# Side-chain changes in a minibinder for a bacterial DNA-binding protein

Our target is a bacterial DNA-binding protein, with this sequence: MSDSDDTVGQDFDEAVNMTAKQLSDWLETDESQSVGQDDGGESVGHRSGRHIVEILQKKKGERTDSDQEHMRKVVGYVHRHLAQRPDGDVTETRWRYSLMNWGHDPLKD

And here is our starting design, a minibinder of 82 residues: DFKAFLRDILKEAKDGLSEKAFNNLFWRAADAAAKGESLGSGASPATARRNSRRAYSFYEKWILEVDPETMSLRDYVRKELQ

This is the structural model for those sequences.
């Protein structure tokens, strides 16, 4: 009945390893905002991060169909972006900053 | 401009780079551009930094809108330049 929602939720909980507080604080930094188009608009990733914070702050029963669709995108993005991990130390890389906008800090793995 | 940035990456890649090596080059070029550097096109530091931000958005579009299993980042870059 709701088992498919539980699977998406489990995948999302594994992909998003930052808390709502950690992610919300991260999204306020210059580093978080540095990855994206330079046209005065908000990047796709930064907007995604704000949506993730909203999802993390809801009870599971309050999640909308739009939230579920975004959770699937997050799982996909995190998995595919991790596969693109550059060689060397990633600590101060925009690859990591982009991943963190989507709720995953590879240094917490 | 951003298309010139993409052309510089394709020129630097040359034949024979694996998809992983191309993606690493793309990220290195974007990181260098974020510091105001360029691959050799002579872009101003401000233009380079703008290109870096566009590079990450371009990459995000690739991940989100294109299945990497059906089109490599290199081919996605080529498509943008057509």
């Amino acid at each position: 009945m709701s088992d498919s929602d539980d699977t998406v939720g489990q995948d999302f909980d594994e992909a998003v390893n930052m808390t709502a507080k950690q992610l919300s604080d991260w999204l306020e930094t210059d580093e978080s905002q540095s990855v994206g188009q330079d046209d005065g608009g908000e990047s796709v990733g930064h907007r995604s991060g704000r949506h993730i914070v909203e999802i993390l702050q809801k009870k599971k029963g309050e999640r909308t169909d739009s939230d579920q669709e975004h959770m699937r995108k997050v799982v996909g993005y995190v998995h595919r972006h991790l596969a693109q991990r550059p060689d060397g130390d990633v600590t101060e890389t925009r690859w990591r900053y982009s991943l963190m906008n989507w709720g995953h800090d590879p240094l917490k793995d | 401009d951003f298309k010139a940035f993409l052309r510089d990456i394709l020129k630097e890649a040359k034949d024979g780079l694996s998809e992983k090596a191309f993606n690493n080059l793309f990220w290195r070029a974007a990181d260098a551009a974020a510091k105001g550097e360029s691959l050799g096109s002579g872009a101003s530091p401000a233009t380079a930094r703008r290109n870096s931000r566009r590079a990450y958005s371009f990459y995000e579009k690739w991940i989100l809108e294109v299945d990497p299993e059906t089109m490599s980042l290199r081919d996605y870059v080529r498509k943008e330049l057509q």

Let's look at the site. The target's helices present the aromatic rings of Tyr77, His81, Trp95 and Trp102, alongside the positive charges of Arg80 and Arg94. Its loops add the stretches from Val35 to Asp39 and from Arg85 to Asp87. The binder meets this surface with its second and third helices and the loop that follows them.

Every structure and binding change you'll see is computed by a predictive model rather than measured. Each mutant carries one change to the binder, and we compare it with the best design so far, which I'll call the working design.

## Ser57 to Asp

For Ser57 to Asp, we'd expect binding on par with the starting design's. The serine, in helix 3, only grazes the target's Gly36. Aspartate rests against that glycine and hydrogen-bonds to the backbone of neighboring Gln37. The closer contact brings no clear benefit, so we keep serine.

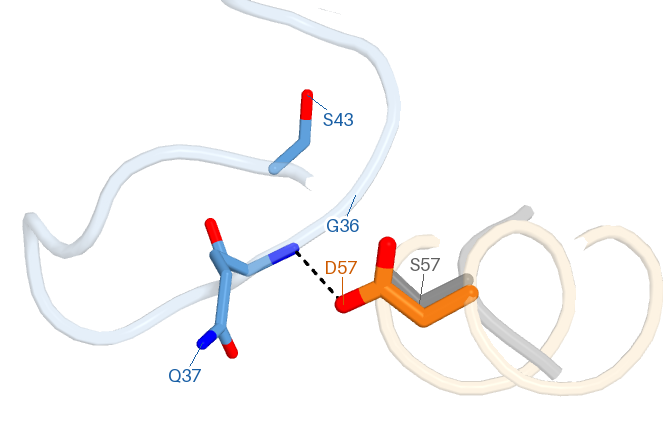
Ser57 to Asp, with the old side chain in gray, the new one in orange, and target residues Gly36, Gln37 and Ser43 in blue. The close-ups each come from a single predicted structure, whose polar contacts are dashed; the discussion ignores those that don't recur across predictions.

## Ala30 to Val

The binding prediction for Ala30 to Val is a gain. Alanine, in helix 2, has no lasting contact with the target, and valine just brushes its Arg94. Elsewhere, the binder's Asn24 gains a hydrogen bond to target Asp87, and the binder's Asp31 and Tyr56 meet target Thr93 and Ser98, respectively. Perhaps the extra bulk helps seat the helices. Valine joins the working design.

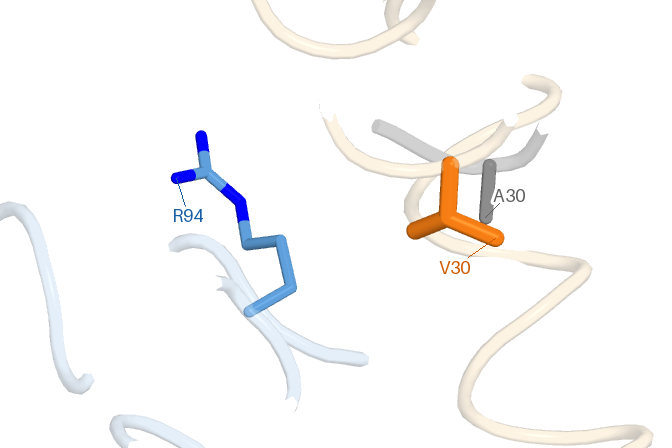
Ala30 to Val, beside the target's Arg94.

## Glu60 to His

The Glu60 to His mutant is predicted to lose affinity. From helix 3, glutamate lies against the target's Tyr77 and hydrogen-bonds to its backbone at Gly45. Histidine still touches that tyrosine, but its hydrogen bond goes there instead. The binder's Arg54 and Pro68 also lose their packing. A carboxylate may suit this spot better than a ring, and glutamate stays.

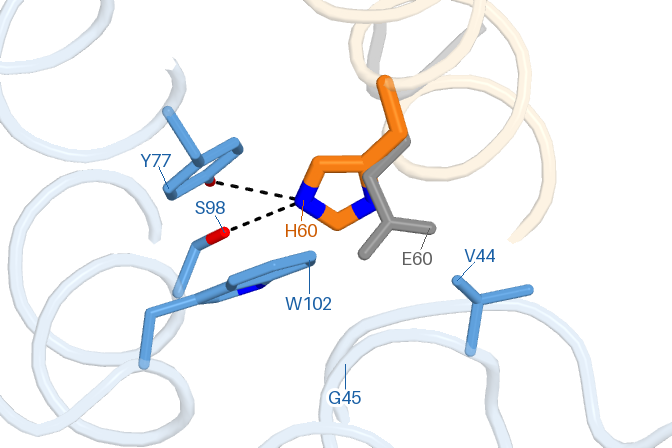
Glu60 to His, among target residues Val44, Gly45, Tyr77, Ser98 and Trp102.

## Leu64 to Trp

If you change Leu64 to Trp, predicted binding goes down. Leucine, late in helix 3, nestles against the target's Lys73, Tyr77 and Trp102. Tryptophan reaches the same partners, but the binder's Glu60 loses its packing against target Tyr77, which suggests crowding. We keep leucine.

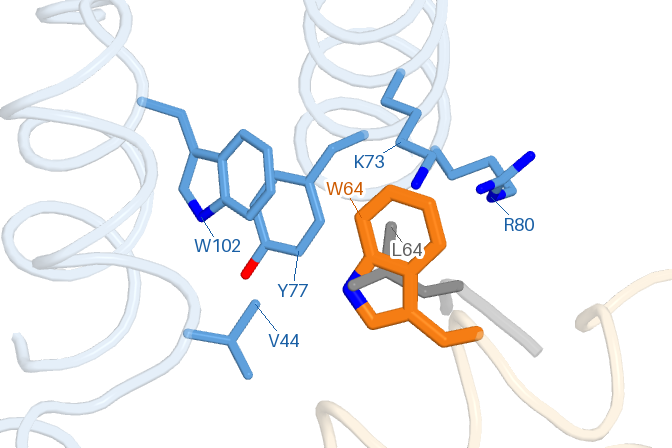
Leu64 to Trp, facing the target's Lys73, Tyr77 and Trp102.

## Arg50 to Ala

Next is Arg50 to Ala, and relative to the working design, modelled binding is about unchanged. This helix 3 arginine forms a salt bridge with the target's Asp38. Alanine gives that up, and the binder's Arg54 stops packing there too. The bridge seems dispensable, as charge pairs exposed to water often are. With nothing gained, arginine remains.

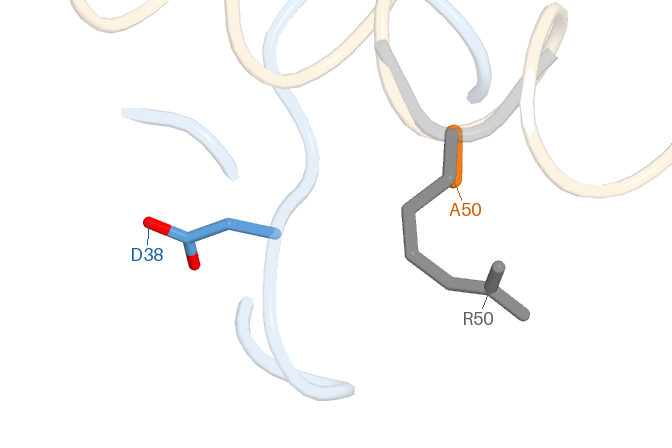
Arg50 to Ala, near the target's Asp38.

## Tyr56 to Trp

With Tyr56 to Trp, we'd expect weaker binding than the working design's. Tyrosine, in helix 3, touches the target's Val35 and Ser98. Tryptophan keeps those and adds Gly36, His81, Arg94 and Trp95. But notice that the binder's Trp27 loses its packing against those same His81, Arg94 and Trp95 side chains. The larger ring apparently competes with its own neighbor, so we set it aside.

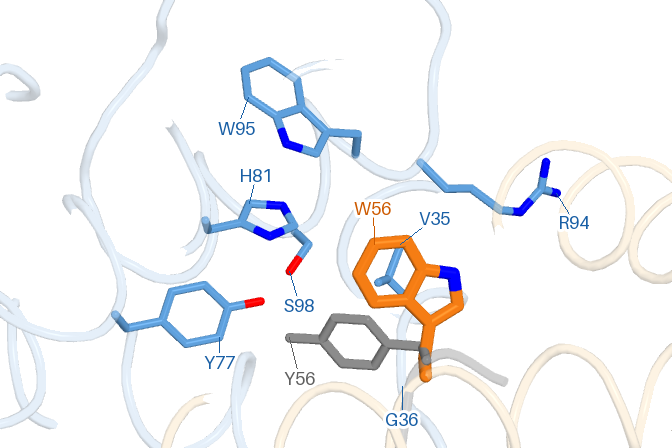
Tyr56 to Trp, with target residues including Val35, His81, Arg94 and Trp95.

## Ile63 to Phe

For Ile63 to Phe, the computed verdict on binding is a loss. This helix 3 isoleucine sits against the target's Tyr77 and Arg80, with its backbone hydrogen-bonded to that arginine. Phenylalanine preserves all this and extends to target His81 and Gln84. Meanwhile, packing is lost between binder Tyr59 and target Gln84, and between binder Glu60 and target Tyr77. Again, bulk may be displacing neighbors, and isoleucine stays.

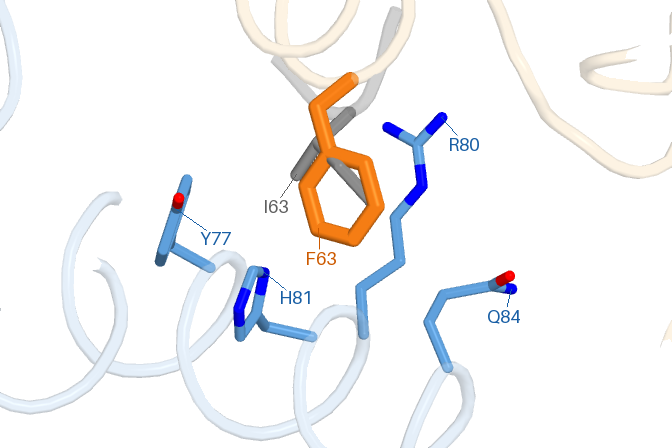
Ile63 to Phe, beside the target's Tyr77, Arg80, His81 and Gln84.

## Glu60 to Tyr

The Glu60 to Tyr mutant loses affinity in the model. Tyrosine spreads across the target's Val44, Gly45, Tyr77 and Trp102 and hydrogen-bonds to its Ser98, while the binder's Lys20 and Asp67 pick up polar contacts. That apparently cannot make up for removing the acidic group, which had bonded to the target's backbone. We stay with glutamate.

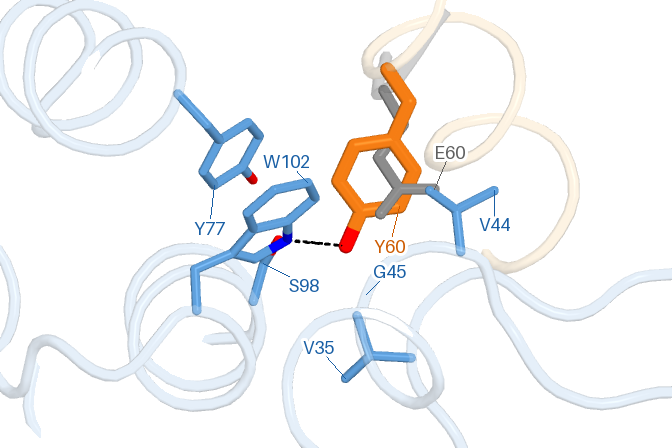
Glu60 to Tyr, among the target's Val44, Gly45, Tyr77, Ser98 and Trp102.

## Glu60 to Asp

If you shorten Glu60 to Asp, predicted binding stays about where it is. Aspartate trades the hydrogen bond to target Gly45 for one to target Tyr77, and still packs against that ring. Remember that histidine makes the same trade and fares worse. So the negative charge may matter more than the particular hydrogen bond. The working design is unchanged.

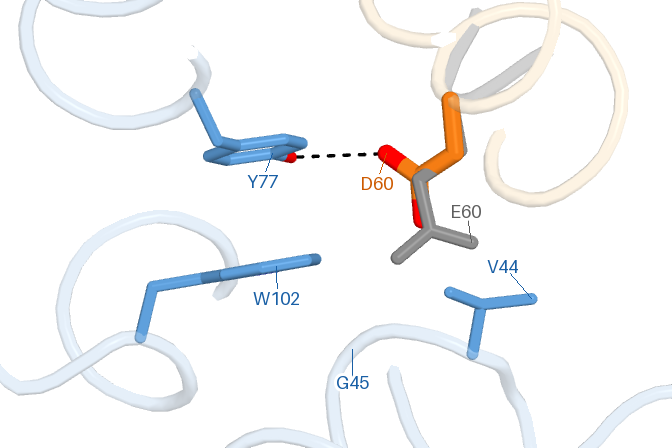
Glu60 to Asp, with target residues Val44, Gly45, Tyr77 and Trp102.

## Leu64 to Val

Now take Leu64 to Val, where modelled binding deteriorates. Valine still touches the target's Tyr77 but falls short of its Lys73 and Trp102, and the binder's Arg54 and Glu60 lose packing as well. A nonpolar side chain here seems to need leucine's reach, so leucine stays.

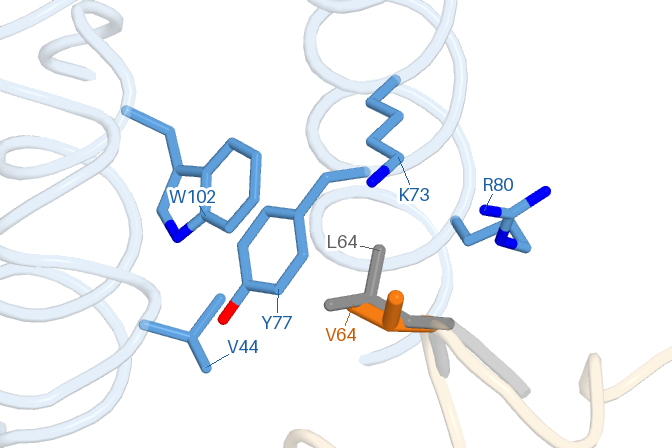
Leu64 to Val, opposite the target's Lys73, Tyr77 and Trp102.

## Glu60 to Trp

The predicted outcome of Glu60 to Trp is poorer engagement of the target. Tryptophan covers the target's Val44, Tyr77 and Trp102, without glutamate's bond to Gly45. At target Arg80, the binder gains a salt bridge from Asp67 but loses packing from Pro68. The result fits a preference for an acid over a ring, and we keep glutamate.

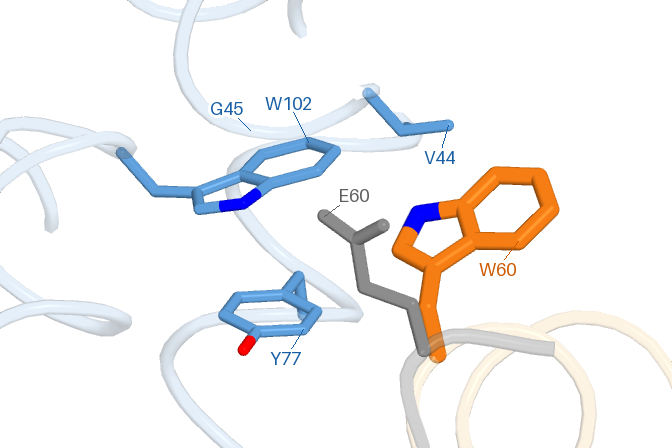
Glu60 to Trp, near the target's Val44, Gly45, Tyr77 and Trp102.

## Leu64 to Tyr

For Leu64 to Tyr, we'd expect binding to weaken. Tyrosine hydrogen-bonds to the target's Lys73 and stays against its Trp102, but lets go of its Tyr77. Leucine seems to fit this patch better than either the shorter or the aromatic replacements, and it keeps its place.

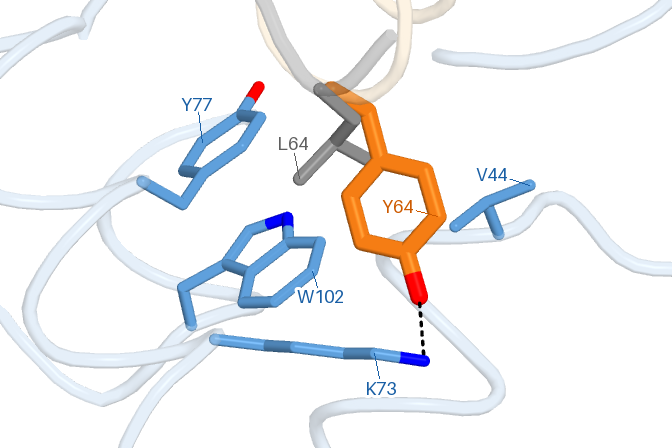
Leu64 to Tyr, with the target's Val44, Lys73, Tyr77 and Trp102.

## Asn24 to Gly

The binding prediction for Asn24 to Gly is essentially no change. Asparagine, in helix 2, hydrogen-bonds to both the side chain and the backbone of target Asp87, whereas glycine merely skims neighboring Pro86. Contacts shift elsewhere, and a new hydrogen bond from binder Ser57 to target Asp38 may help compensate. We retain asparagine.

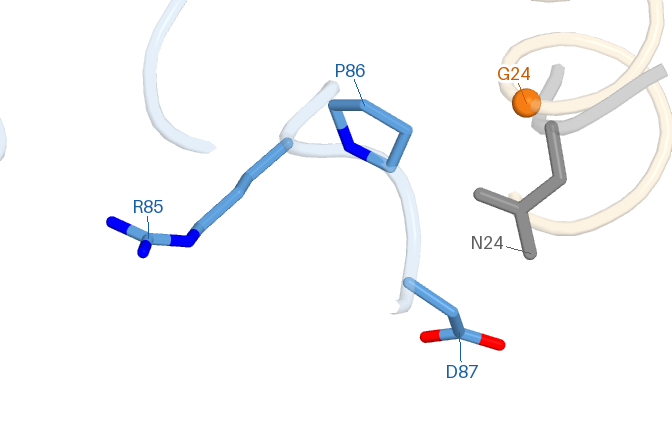
Asn24 to Gly, alongside the target's Arg85, Pro86 and Asp87.

## Asp67 to Gly

The Asp67 to Gly mutant is predicted to gain affinity. We're now in the loop after helix 3, where either residue makes only glancing contact with target Arg80. With glycine, though, salt bridges appear from binder Glu69 to that arginine and from binder Asp31 to target Arg94, while binder Arg54 loses its packing. Glycine's backbone freedom may let the loop settle differently. We carry it forward with Val30.

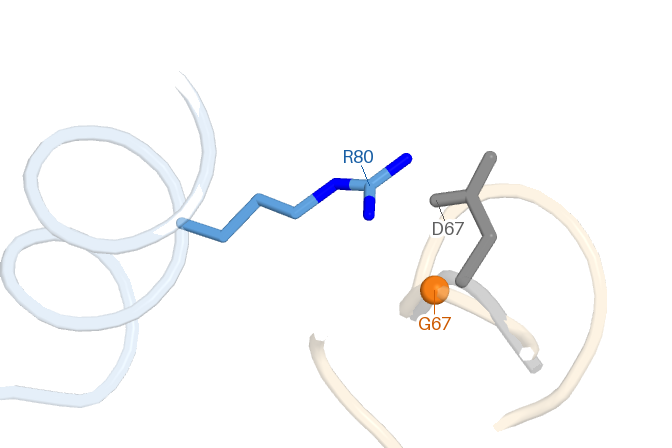
Asp67 to Gly, near the target's Arg80.

## Tyr56 to Met

If you change Tyr56 to Met, predicted binding goes up, and by a large margin. In the current working design, tyrosine leans on the target's Val35; methionine touches both that valine and target Arg94. On helix 2, the binder's Trp27 gains a hydrogen bond to the backbone of target Gln84, and the binder's Asn23 moves its hydrogen bond from that glutamine's side chain to its backbone.

Compare this with tryptophan at the same position, which disrupts the packing of binder Trp27. A slender, flexible side chain plausibly fills the space while leaving helix 2 room to settle. Methionine enters the working design.

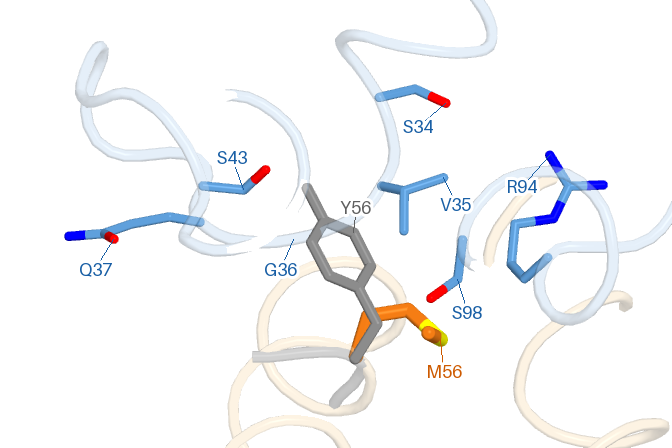
Tyr56 to Met, with target residues including Val35, Gly36, Arg94 and Ser98.

## Glu69 to Met

Next is Glu69 to Met, and modelled binding holds roughly steady. This loop glutamate forms a salt bridge with target Arg80, while methionine finds no stable partner. So that bridge alone probably doesn't explain the benefit of the binder's Gly67. We keep glutamate.

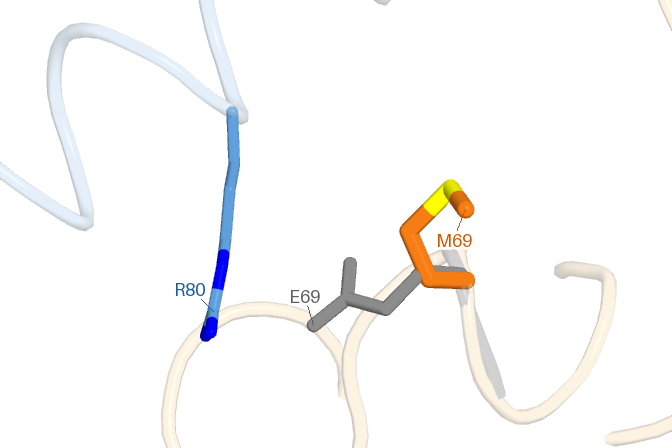
Glu69 to Met, beside the target's Arg80.

## Ala30 to Val, Tyr56 to Met and Asp67 to Gly together

The best design in the series combines these changes. Its interface is confidently modelled, and it is predicted to bind far better than the start.

Here is its sequence: DFKAFLRDILKEAKDGLSEKAFNNLFWRAVDAAAKGESLGSGASPATARRNSRRAMSFYEKWILEVGPETMSLRDYVRKELQ

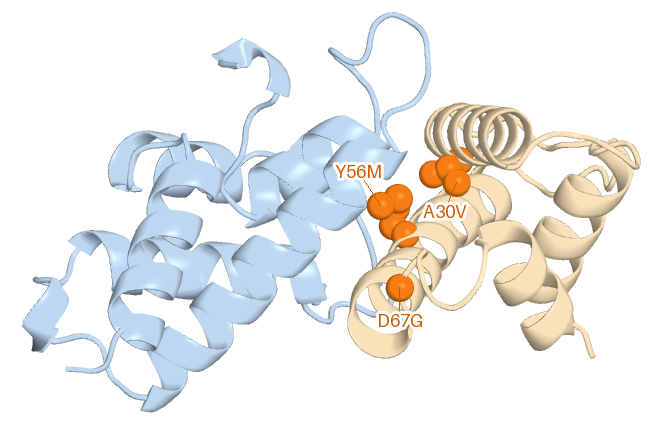
The whole final complex, with the target in pale blue, the binder in pale orange, and side chains that differ from the start as orange spheres.

So what does this target want from a binder? The predictions favor a closely fitted, largely nonpolar center. The binder's Trp27 lies against target His81, Pro86, Arg94 and Trp95, its Tyr59 hydrogen-bonds to target His81, and its Arg53 holds the target's loop around Gln37, though no mutant tests these positions.

Among the binder positions that do vary, the predictions favor flexible methionine at 56, against target Val35 and Arg94, and medium-sized aliphatic side chains, Ile63 and Leu64, around target Tyr77. They also favor an acid at 60, either glutamate or aspartate, valine at 30 and glycine at 67. The polar side chains at 24, 50 and 69 each appear replaceable.

What they disfavor is a ring at 60, 63 or 64, tryptophan at 56, or shortening 64 to valine. On this surface, a larger side chain can touch more of the target and still lower predicted binding, so always check what happens to its neighbors.